# Mutating a nanobody against phosphoglucomutase

The nanobody covers a surface formed by a strand and neighboring loops in phosphoglucomutase from Eubacteriales. Its CDR3 runs along that strand, while CDR1, CDR2 and framework residues meet a loop beside it.

Target sequence, possibly a single domain of the enzyme: MFVEKLNKKPSGVYIIEEEKDIVNGIWEGFLDHDNVNHQSISIYTEPKFTGEKVDNYFISTPSETPWKTHLKVFSKSEKIYIVYETTGDQVEAEDINSINQRFDDYRENGVIDGGYFIRDGDM

Starting nanobody: QVQLQESGGGLVQAGGSLRLSCAASGRTSSLNEMGWFRQAPGKEREFVAAIELGSGSTNYADSVKGRFTISRDNAKNTVYLQMNSLKPEDTAVYYCAAMTPLRRSTRLMYWGQGTQVTVSS

Predicted structure:
């Protein structure tokens, strides 16, 4: 899945809201962006800080990739909305390698895969 | 980036009215929604109203339905919050917010600095 990288800010933060699906009472996974201020995390059952606040969750970071944030969130809602601050993303060698792979795919097939949304019936 | 500038706050007697404005500047073409939030002392920030900039569809918190109206002027990149029948419980700092999608389920949120609304009894 393509995730847009955010340039690191010299000052200030980005504020991000991510929608996640609860499956069997749990959502577990990594946040889309790096360098999250863990104390800024707020989780709600509806977007835009509405619905019920979700307090039953755990935060961790992998020792090998300390810029990443992993959450395990428990909720009876079908969806949750995670809001947090980040100073921007870490660029890794894999990000660069993925770009090269997409160019190689284009040269072989004549089409760049994954460069646009397939949308909701639009257009 | 996007900068948001609120105006129109102030002191008003209960039952009165105020109109807040929020002008967006910068790279505004990616914005898909704008709205208002408020925060009273000692309370968490809460949603007030929002408008989708493309469709014009509006959404309101239950506590303000029938009293507040959000509207937009896309030519000026401005949204307005008309607040009628104000109550002391509406006293708060009102923040303008704007949202742009980063991907299908993730949005970047921009916030203004806030404007104080005080409703005296």
């Amino acid at each position: 899945m393509f995730v847009e990288k955010l340039n690191k800010k010299p000052s200030g933060v980005y504020i991000i809201e991510e929608e996640k699906d609860i499956v069997n009472g749990i959502w577990e996974g990594f946040l889309d962006h790096d360098n999250v201020n863990h104390q800024s995390i707020s989780i709600y059952t509806e977007p835009k800080f509405t619905g019920e606040k979700v307090d039953n969750y755990f935060i961790s970071t992998p020792s090998e990739t300390p810029w990443k944030t992993h959450l395990k969130v428990f909720s009876k809602s079908e969806k949750i909305y995670i809001v947090y601050e980040t100073t921007g993303d870490q660029v890794e060698a894999e990000d660069i390698n993925s770009i090269n792979q997409r160019f190689d795919d284009y040269r072989e097939n004549g089409v760049i895969d994954g460069g646009y949304f397939i949308r909701d019936g639009d257009m | 980036q996007v900068q948001l500038q609120e105006s129109g706050g102030g002191l008003v007697q209960a039952g009165g009215s105020l109109r807040l404005s929020c002008a967006a500047s910068g790279r505004t073409s990616s914005l898909n929604e704008m709205g208002w939030f408020r925060q009273a002392p000692g309370k968490e920030r809460e949603f007030v109203a929002a408008i989708e900039l493309g469709s014009g569809s509006t959404n309101y918190a239950d506590s303000v339905k029938g009293r507040f109206t959000i509207s937009r002027d896309n030519a000026k990149n401005t949204v307005y919050l008309q607040m009628n029948s104000l109550k002391p419980e509406d006293t708060a700092v009102y923040y303008c917010a704007a949202m742009t999608p980063l991907r299908r389920s993730t949005r970047l949120m921009y916030w203004g600095q806030g404007t104080q609304v005080t409703v005296s009894s």

Every structure and every verdict on binding here comes from computation, not measurement. Residues are numbered sequentially along each chain, without an antibody numbering scheme. Each round mutates the best design so far and is compared with it.

## Round 1: T to S at position 106

Q: In CDR3, T106 rests against target E18 and hydrogen-bonds to target D32. What happens when it becomes serine?

A: The mutation is predicted to be neutral and is not kept. Serine preserves both contacts, suggesting that threonine's methyl group adds little.

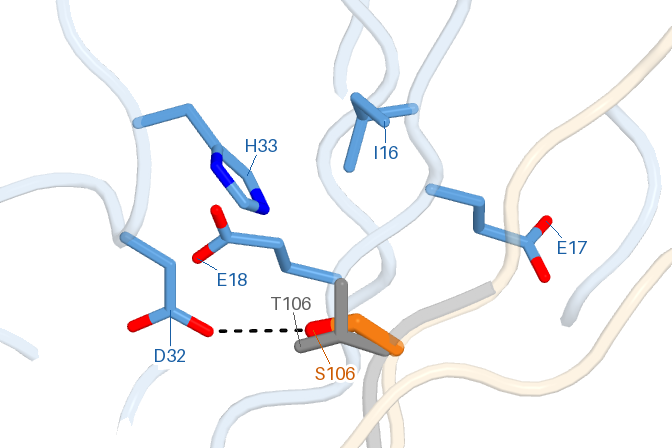
T to S at position 106 near target E18 and D32, with the old side chain gray, the new one orange and target residues blue. These views use one predicted model apiece and draw its polar contacts as dashes; a bond that most other predictions lack is treated as absent in the text.

## Round 2: R to W at position 107

Q: The backbone of CDR3 residue R107 hydrogen-bonds to the backbone of target E17. How does tryptophan fare here?

A: It is expected to reduce affinity, so arginine stays. The backbone bond survives, but binder F47 loses contact with target K48, and binder R103 with target M1. Those shifts may matter; the local contacts offer no explanation.

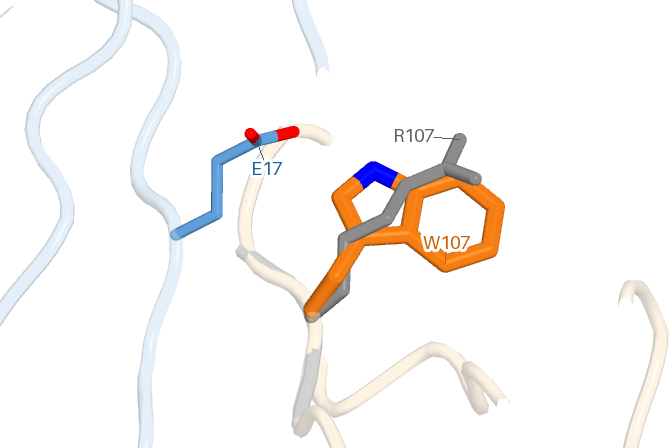
R to W at position 107, with target E17.

## Round 3: R to S at position 103

Q: R103 in CDR3 lies against target M1 and V3 and forms a salt bridge with target D32. What does serine do?

A: The mutation is predicted to be beneficial and is carried forward. S103 only grazes target M1 and D32, so the contacts do not explain the gain. Perhaps a small residue lets the loop settle more easily.

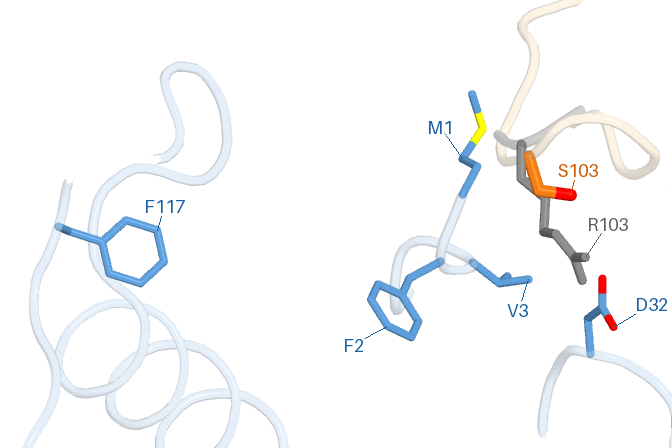
R to S at position 103, with target M1, V3 and D32.

## Round 4: R to S at position 104

Q: Its neighbor R104 has no lasting contact with the target. What follows from serine here?

A: Affinity is expected to stay about the same, and arginine remains. Serine makes no lasting contact either.

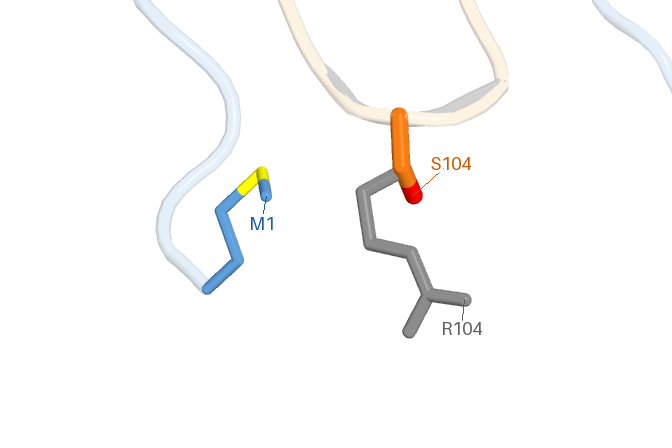
R to S at position 104, with target M1.

## Round 5: L to R at positions 102 and 108

Q: In CDR3, L102 touches target L6 and H33, while L108 sits on target Y14 and I16. What if both become arginine?

A: Together they are predicted to be deleterious, and both leucines stay. R102 trades its old partners for salt bridges with target E17 and E19 and packing against E19 and Y81. R108 keeps target Y14, loses I16 and comes near the like charge of K9. Lost hydrophobic packing and repulsion may outweigh the salt bridges, but neither mutation can be blamed alone.

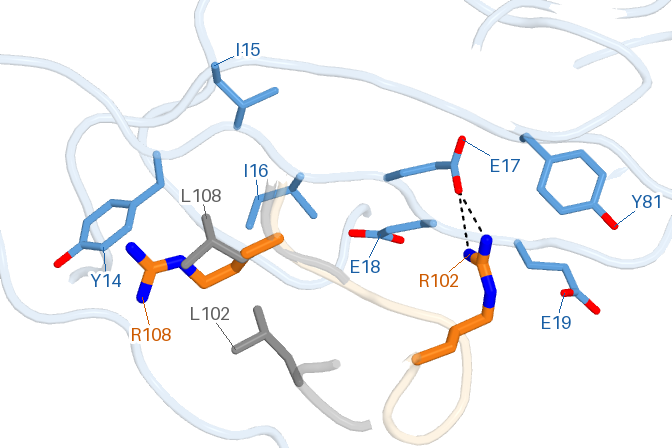
L to R at positions 102 and 108, with the old binder laid onto the new pose and target Y14, I16, E17, E19 and Y81 drawn.

## Round 6: M to Y at position 109

Q: M109 in CDR3 leans on target I15, and their backbones share a hydrogen bond. How does tyrosine compare?

A: Tyrosine is expected to enhance affinity and joins the best design so far. It keeps those contacts, adds packing against target E17 and F49, and hydrogen-bonds to E17. A ring tipped with a hydroxyl seems to suit this partly hydrophobic, partly acidic patch.

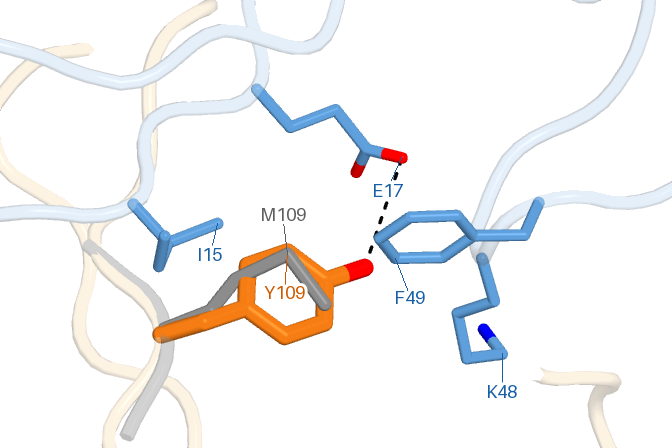
M to Y at position 109, with target I15, E17 and F49.

## Round 7: L to I at position 31 and L to Y at position 108

Q: L31 in CDR1 has no regular target partner, while L108 rests on target Y14 and I16. What comes of isoleucine and tyrosine, respectively?

A: The pair is expected to reduce affinity and is dropped. I31 stays out of contact. Y108 lies against target Y14, I15 and I16 and hydrogen-bonds to K9, but binder R107 stops packing on target E17. The larger ring may disturb its neighbor, though an effect of I31 cannot be excluded.

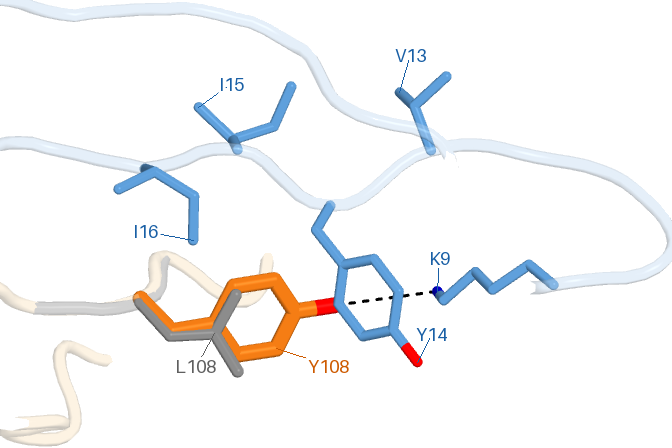
L to Y at position 108, with target K9, Y14, I15 and I16.

## Round 8: S to R at position 30 and T to S at position 106

Q: S30 in CDR1 makes no persistent target contact, and T106 meets target E18 and D32. What do arginine at 30 and serine at 106 do together?

A: The combination is predicted to be beneficial, and both mutations are kept. R30 forms a salt bridge with target E4, and binder L102 gains packing and a backbone hydrogen bond with E4. S106 still touches target E18 but lacks the bond to D32, and binder R107 loses packing on target E17. Serine's neutral prediction in round 1 points toward R30, although that was a different background and R30 is never tested alone.

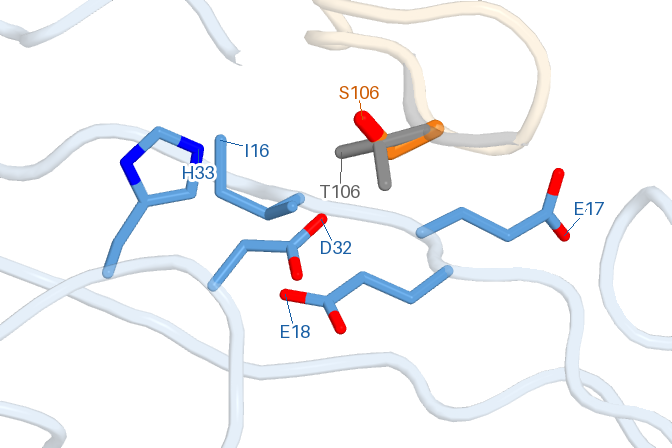
T to S at position 106, with target E18 and D32.

## Round 9: R to S at position 104

Q: Binder R104 now rests against target M1. What does serine do in this setting?

A: The prediction is again neutral, and R104 stays. Serine only brushes target M1, so that packing appears to count for little.

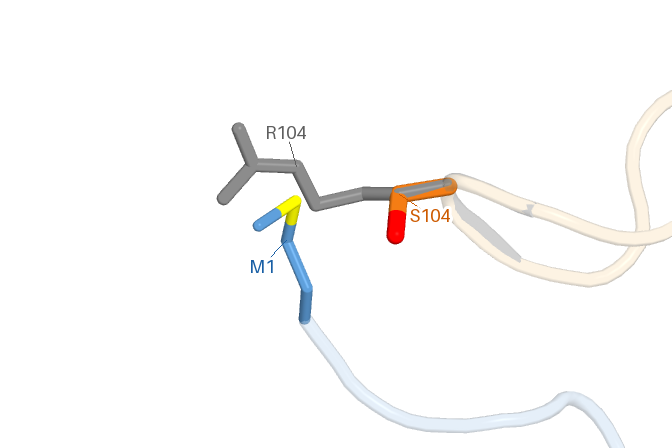
R to S at position 104, with target M1.

## Round 10: Y to A at position 109

Q: Binder Y109 contacts target I15, E17 and F49. What is the effect of alanine?

A: Alanine is expected to reduce affinity sharply, so tyrosine is retained. A109 keeps the packing and backbone bond with target I15 but reaches neither E17 nor F49, and binder S103 loses contact with target V3. Together with round 6, this suggests that tyrosine's reach across the patch is valuable.

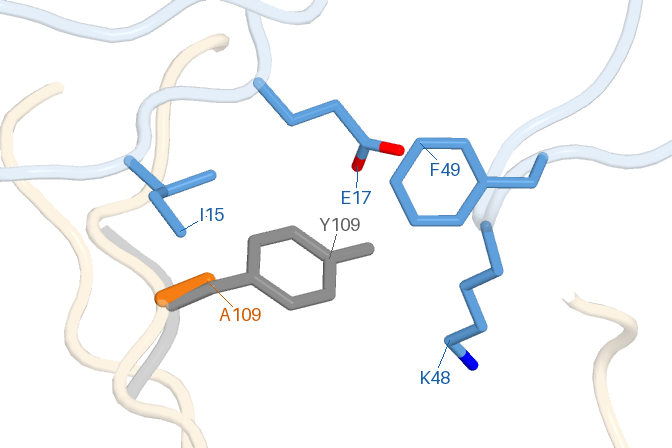
Y to A at position 109, with target I15, E17 and F49.

## Round 11: S to H at position 105 and R to W at position 107

Q: In CDR3, S105 and R107 pair through their backbones with target E19 and E17. R107 now also forms a salt bridge with E17 and lies near the like charge of target K48. How do histidine and tryptophan fare?

A: Predicted affinity is essentially unchanged, and neither is adopted. Both backbone bonds persist and W107 packs against target E17 and E19, while binder E33 loses packing on target K48. New packing and less repulsion may offset the missing salt bridge. The contrast with round 2 suggests that tryptophan's effect depends on its surroundings.

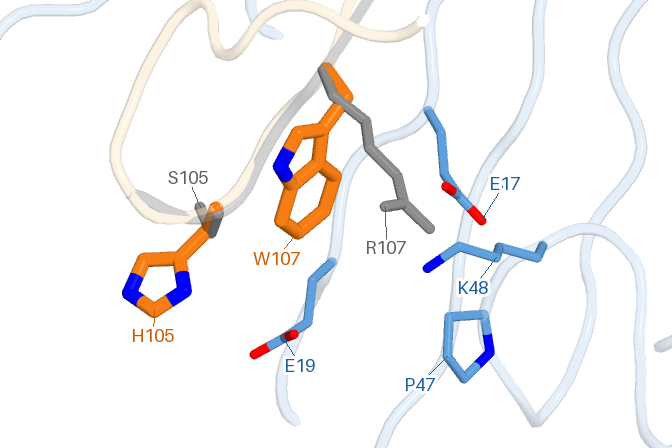
S to H at position 105 and R to W at position 107, with target E17, E19 and K48.

## Round 12: S to H at position 105

Q: Binder S105 holds target E19 through a backbone hydrogen bond. What does histidine do by itself?

A: It is predicted to be neutral, leaving serine in place. The bond remains, as is reasonable for a contact that needs no side chain.

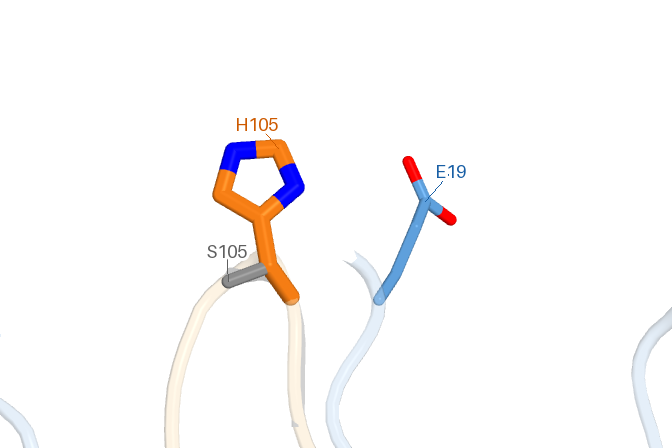
S to H at position 105, with target E19.

## Round 13: E to L at position 52

Q: E52 in CDR2 has no consistent contact with the target. What if it becomes leucine?

A: No real change in affinity is expected, and E52 stays. Leucine also finds no partner, so this position probably lies outside the interface.

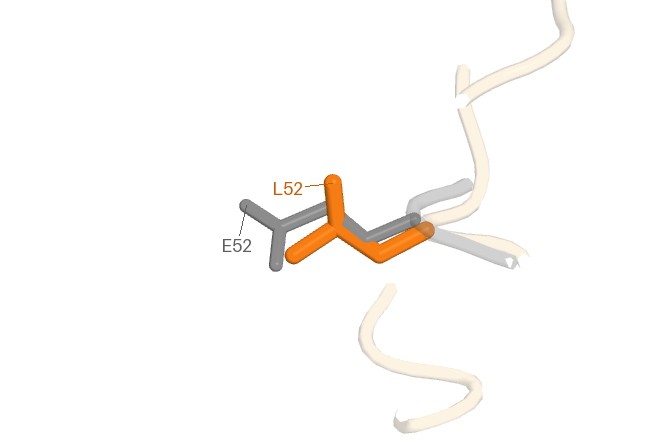
E to L at position 52, with no target residue close enough to be drawn.

## Round 14: R to L at position 107

Q: Binder R107 has a backbone bond and a salt bridge with target E17, and sits near target K48. How does leucine compare?

A: The swap is predicted to be neutral and is set aside. Only the backbone bond remains. Losing the attraction to E17 may be balanced by losing the repulsion from K48.

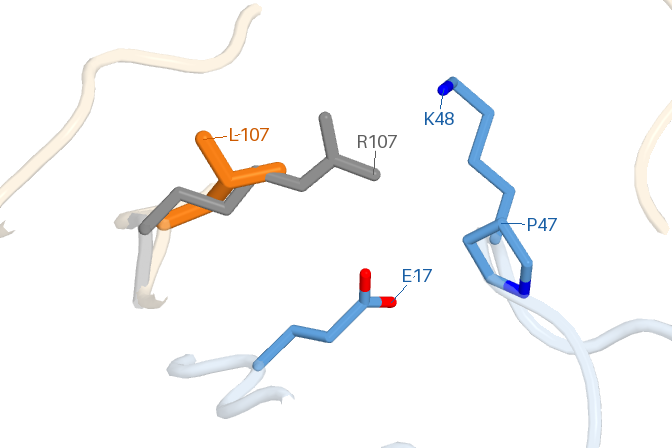
R to L at position 107, with target E17 and K48.

## Round 15: S to N at position 105

Q: Binder S105 pairs with the backbone of target E19. What does asparagine bring?

A: Expected affinity holds steady, and serine stays. Like histidine, asparagine keeps the backbone bond and adds nothing else.

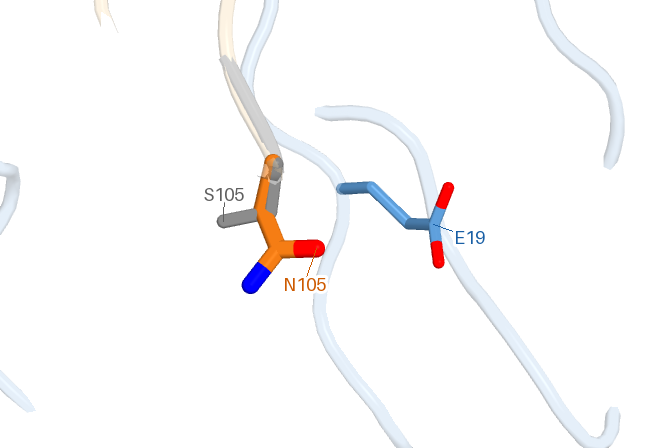
S to N at position 105, with target E19.

## Round 16: E to S at position 33

Q: E33 in CDR1 presses against target K48 and forms a salt bridge with it. What happens with serine?

A: The mutation is predicted to be deleterious, so glutamate remains. Short and uncharged, S33 scarcely reaches K48, which likely leaves that lysine less well paired.

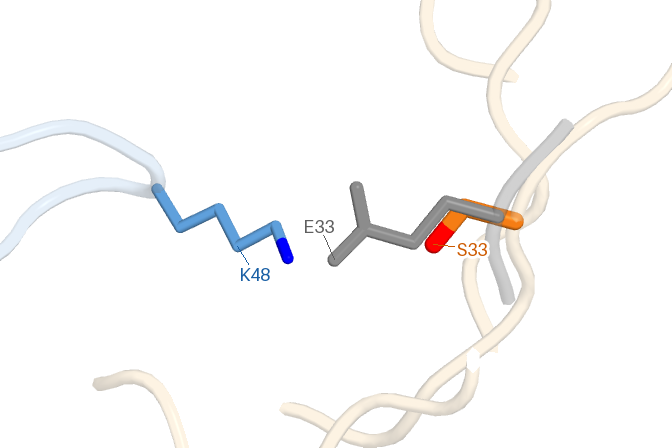
E to S at position 33, with target K48.

## Round 17: S to K at position 106

Q: Binder S106 sits against target E18. How does lysine fare?

A: Lysine is expected to reduce affinity and is not kept. It packs against target I16, E18, D32 and H33, with a salt bridge to D32 and a hydrogen bond to H33, and binder R107 regains packing on target E17. However, binder R30 loses its salt bridge and L102 its backbone bond with target E4, and binder A50 leaves target K48. The long side chain may shift the nanobody at the expense of these contacts.

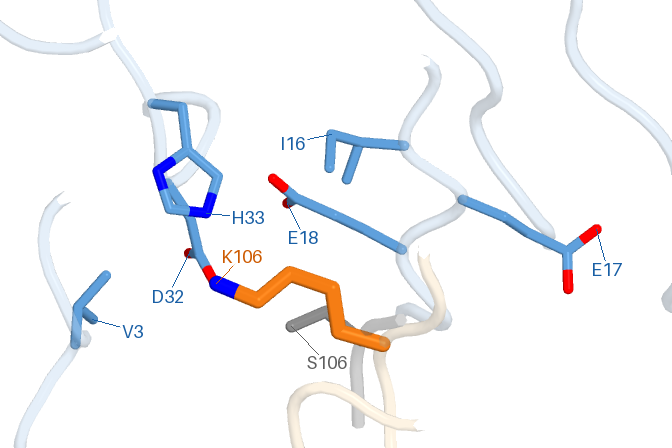
S to K at position 106, with target I16, E18, D32 and H33.

## The resulting design

The best design overall comes from round 8. It carries S to R at position 30, R to S at position 103, T to S at position 106 and M to Y at position 109. Its interface is confidently modelled, and it is predicted to bind far better than the starting nanobody.

Final sequence: QVQLQESGGGLVQAGGSLRLSCAASGRTSRLNEMGWFRQAPGKEREFVAAIELGSGSTNYADSVKGRFTISRDNAKNTVYLQMNSLKPEDTAVYYCAAMTPLSRSSRLYYWGQGTQVTVSS

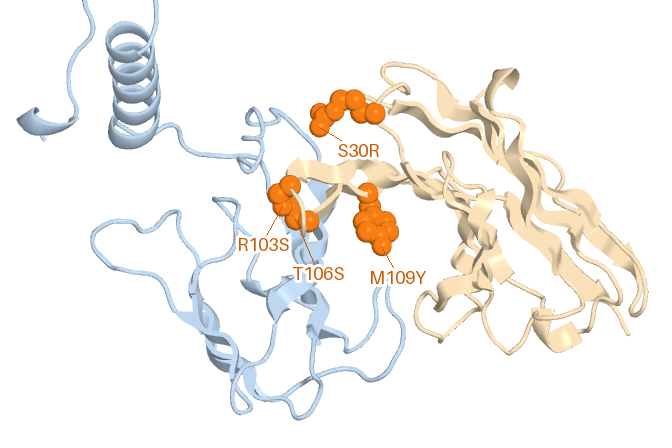
The whole final complex, with the target pale blue, the binder pale orange and side chains that differ from the start as orange spheres.

## What this target wants from a binder

The predictions favor a CDR3 whose backbone pairs with target I15, E17 and E19 through binder positions 109, 107 and 105. Tyrosine is preferred at 109, where it spans target I15, E17 and F49. Position 105 tolerates several polar side chains, while tolerance at 107 depends on context. Serine is favored over arginine at 103, and a small residue suits 106. Leucines at 102 and 108 cover hydrophobic spots, although their replacements are only tested in pairs.

Outside CDR3, the models favor an acidic residue at binder position 33 to meet target K48, which binder F37, F47 and A50 also surround. Arginine at 30 probably helps by pairing with target E4. Binder positions 52 and 104 appear to matter little.

The predictions argue against trimming 109 to alanine or 33 to serine, placing lysine at 106 and, less certainly, putting arginine or tyrosine at 108. Extra local contacts are not enough when they come with losses elsewhere in the interface.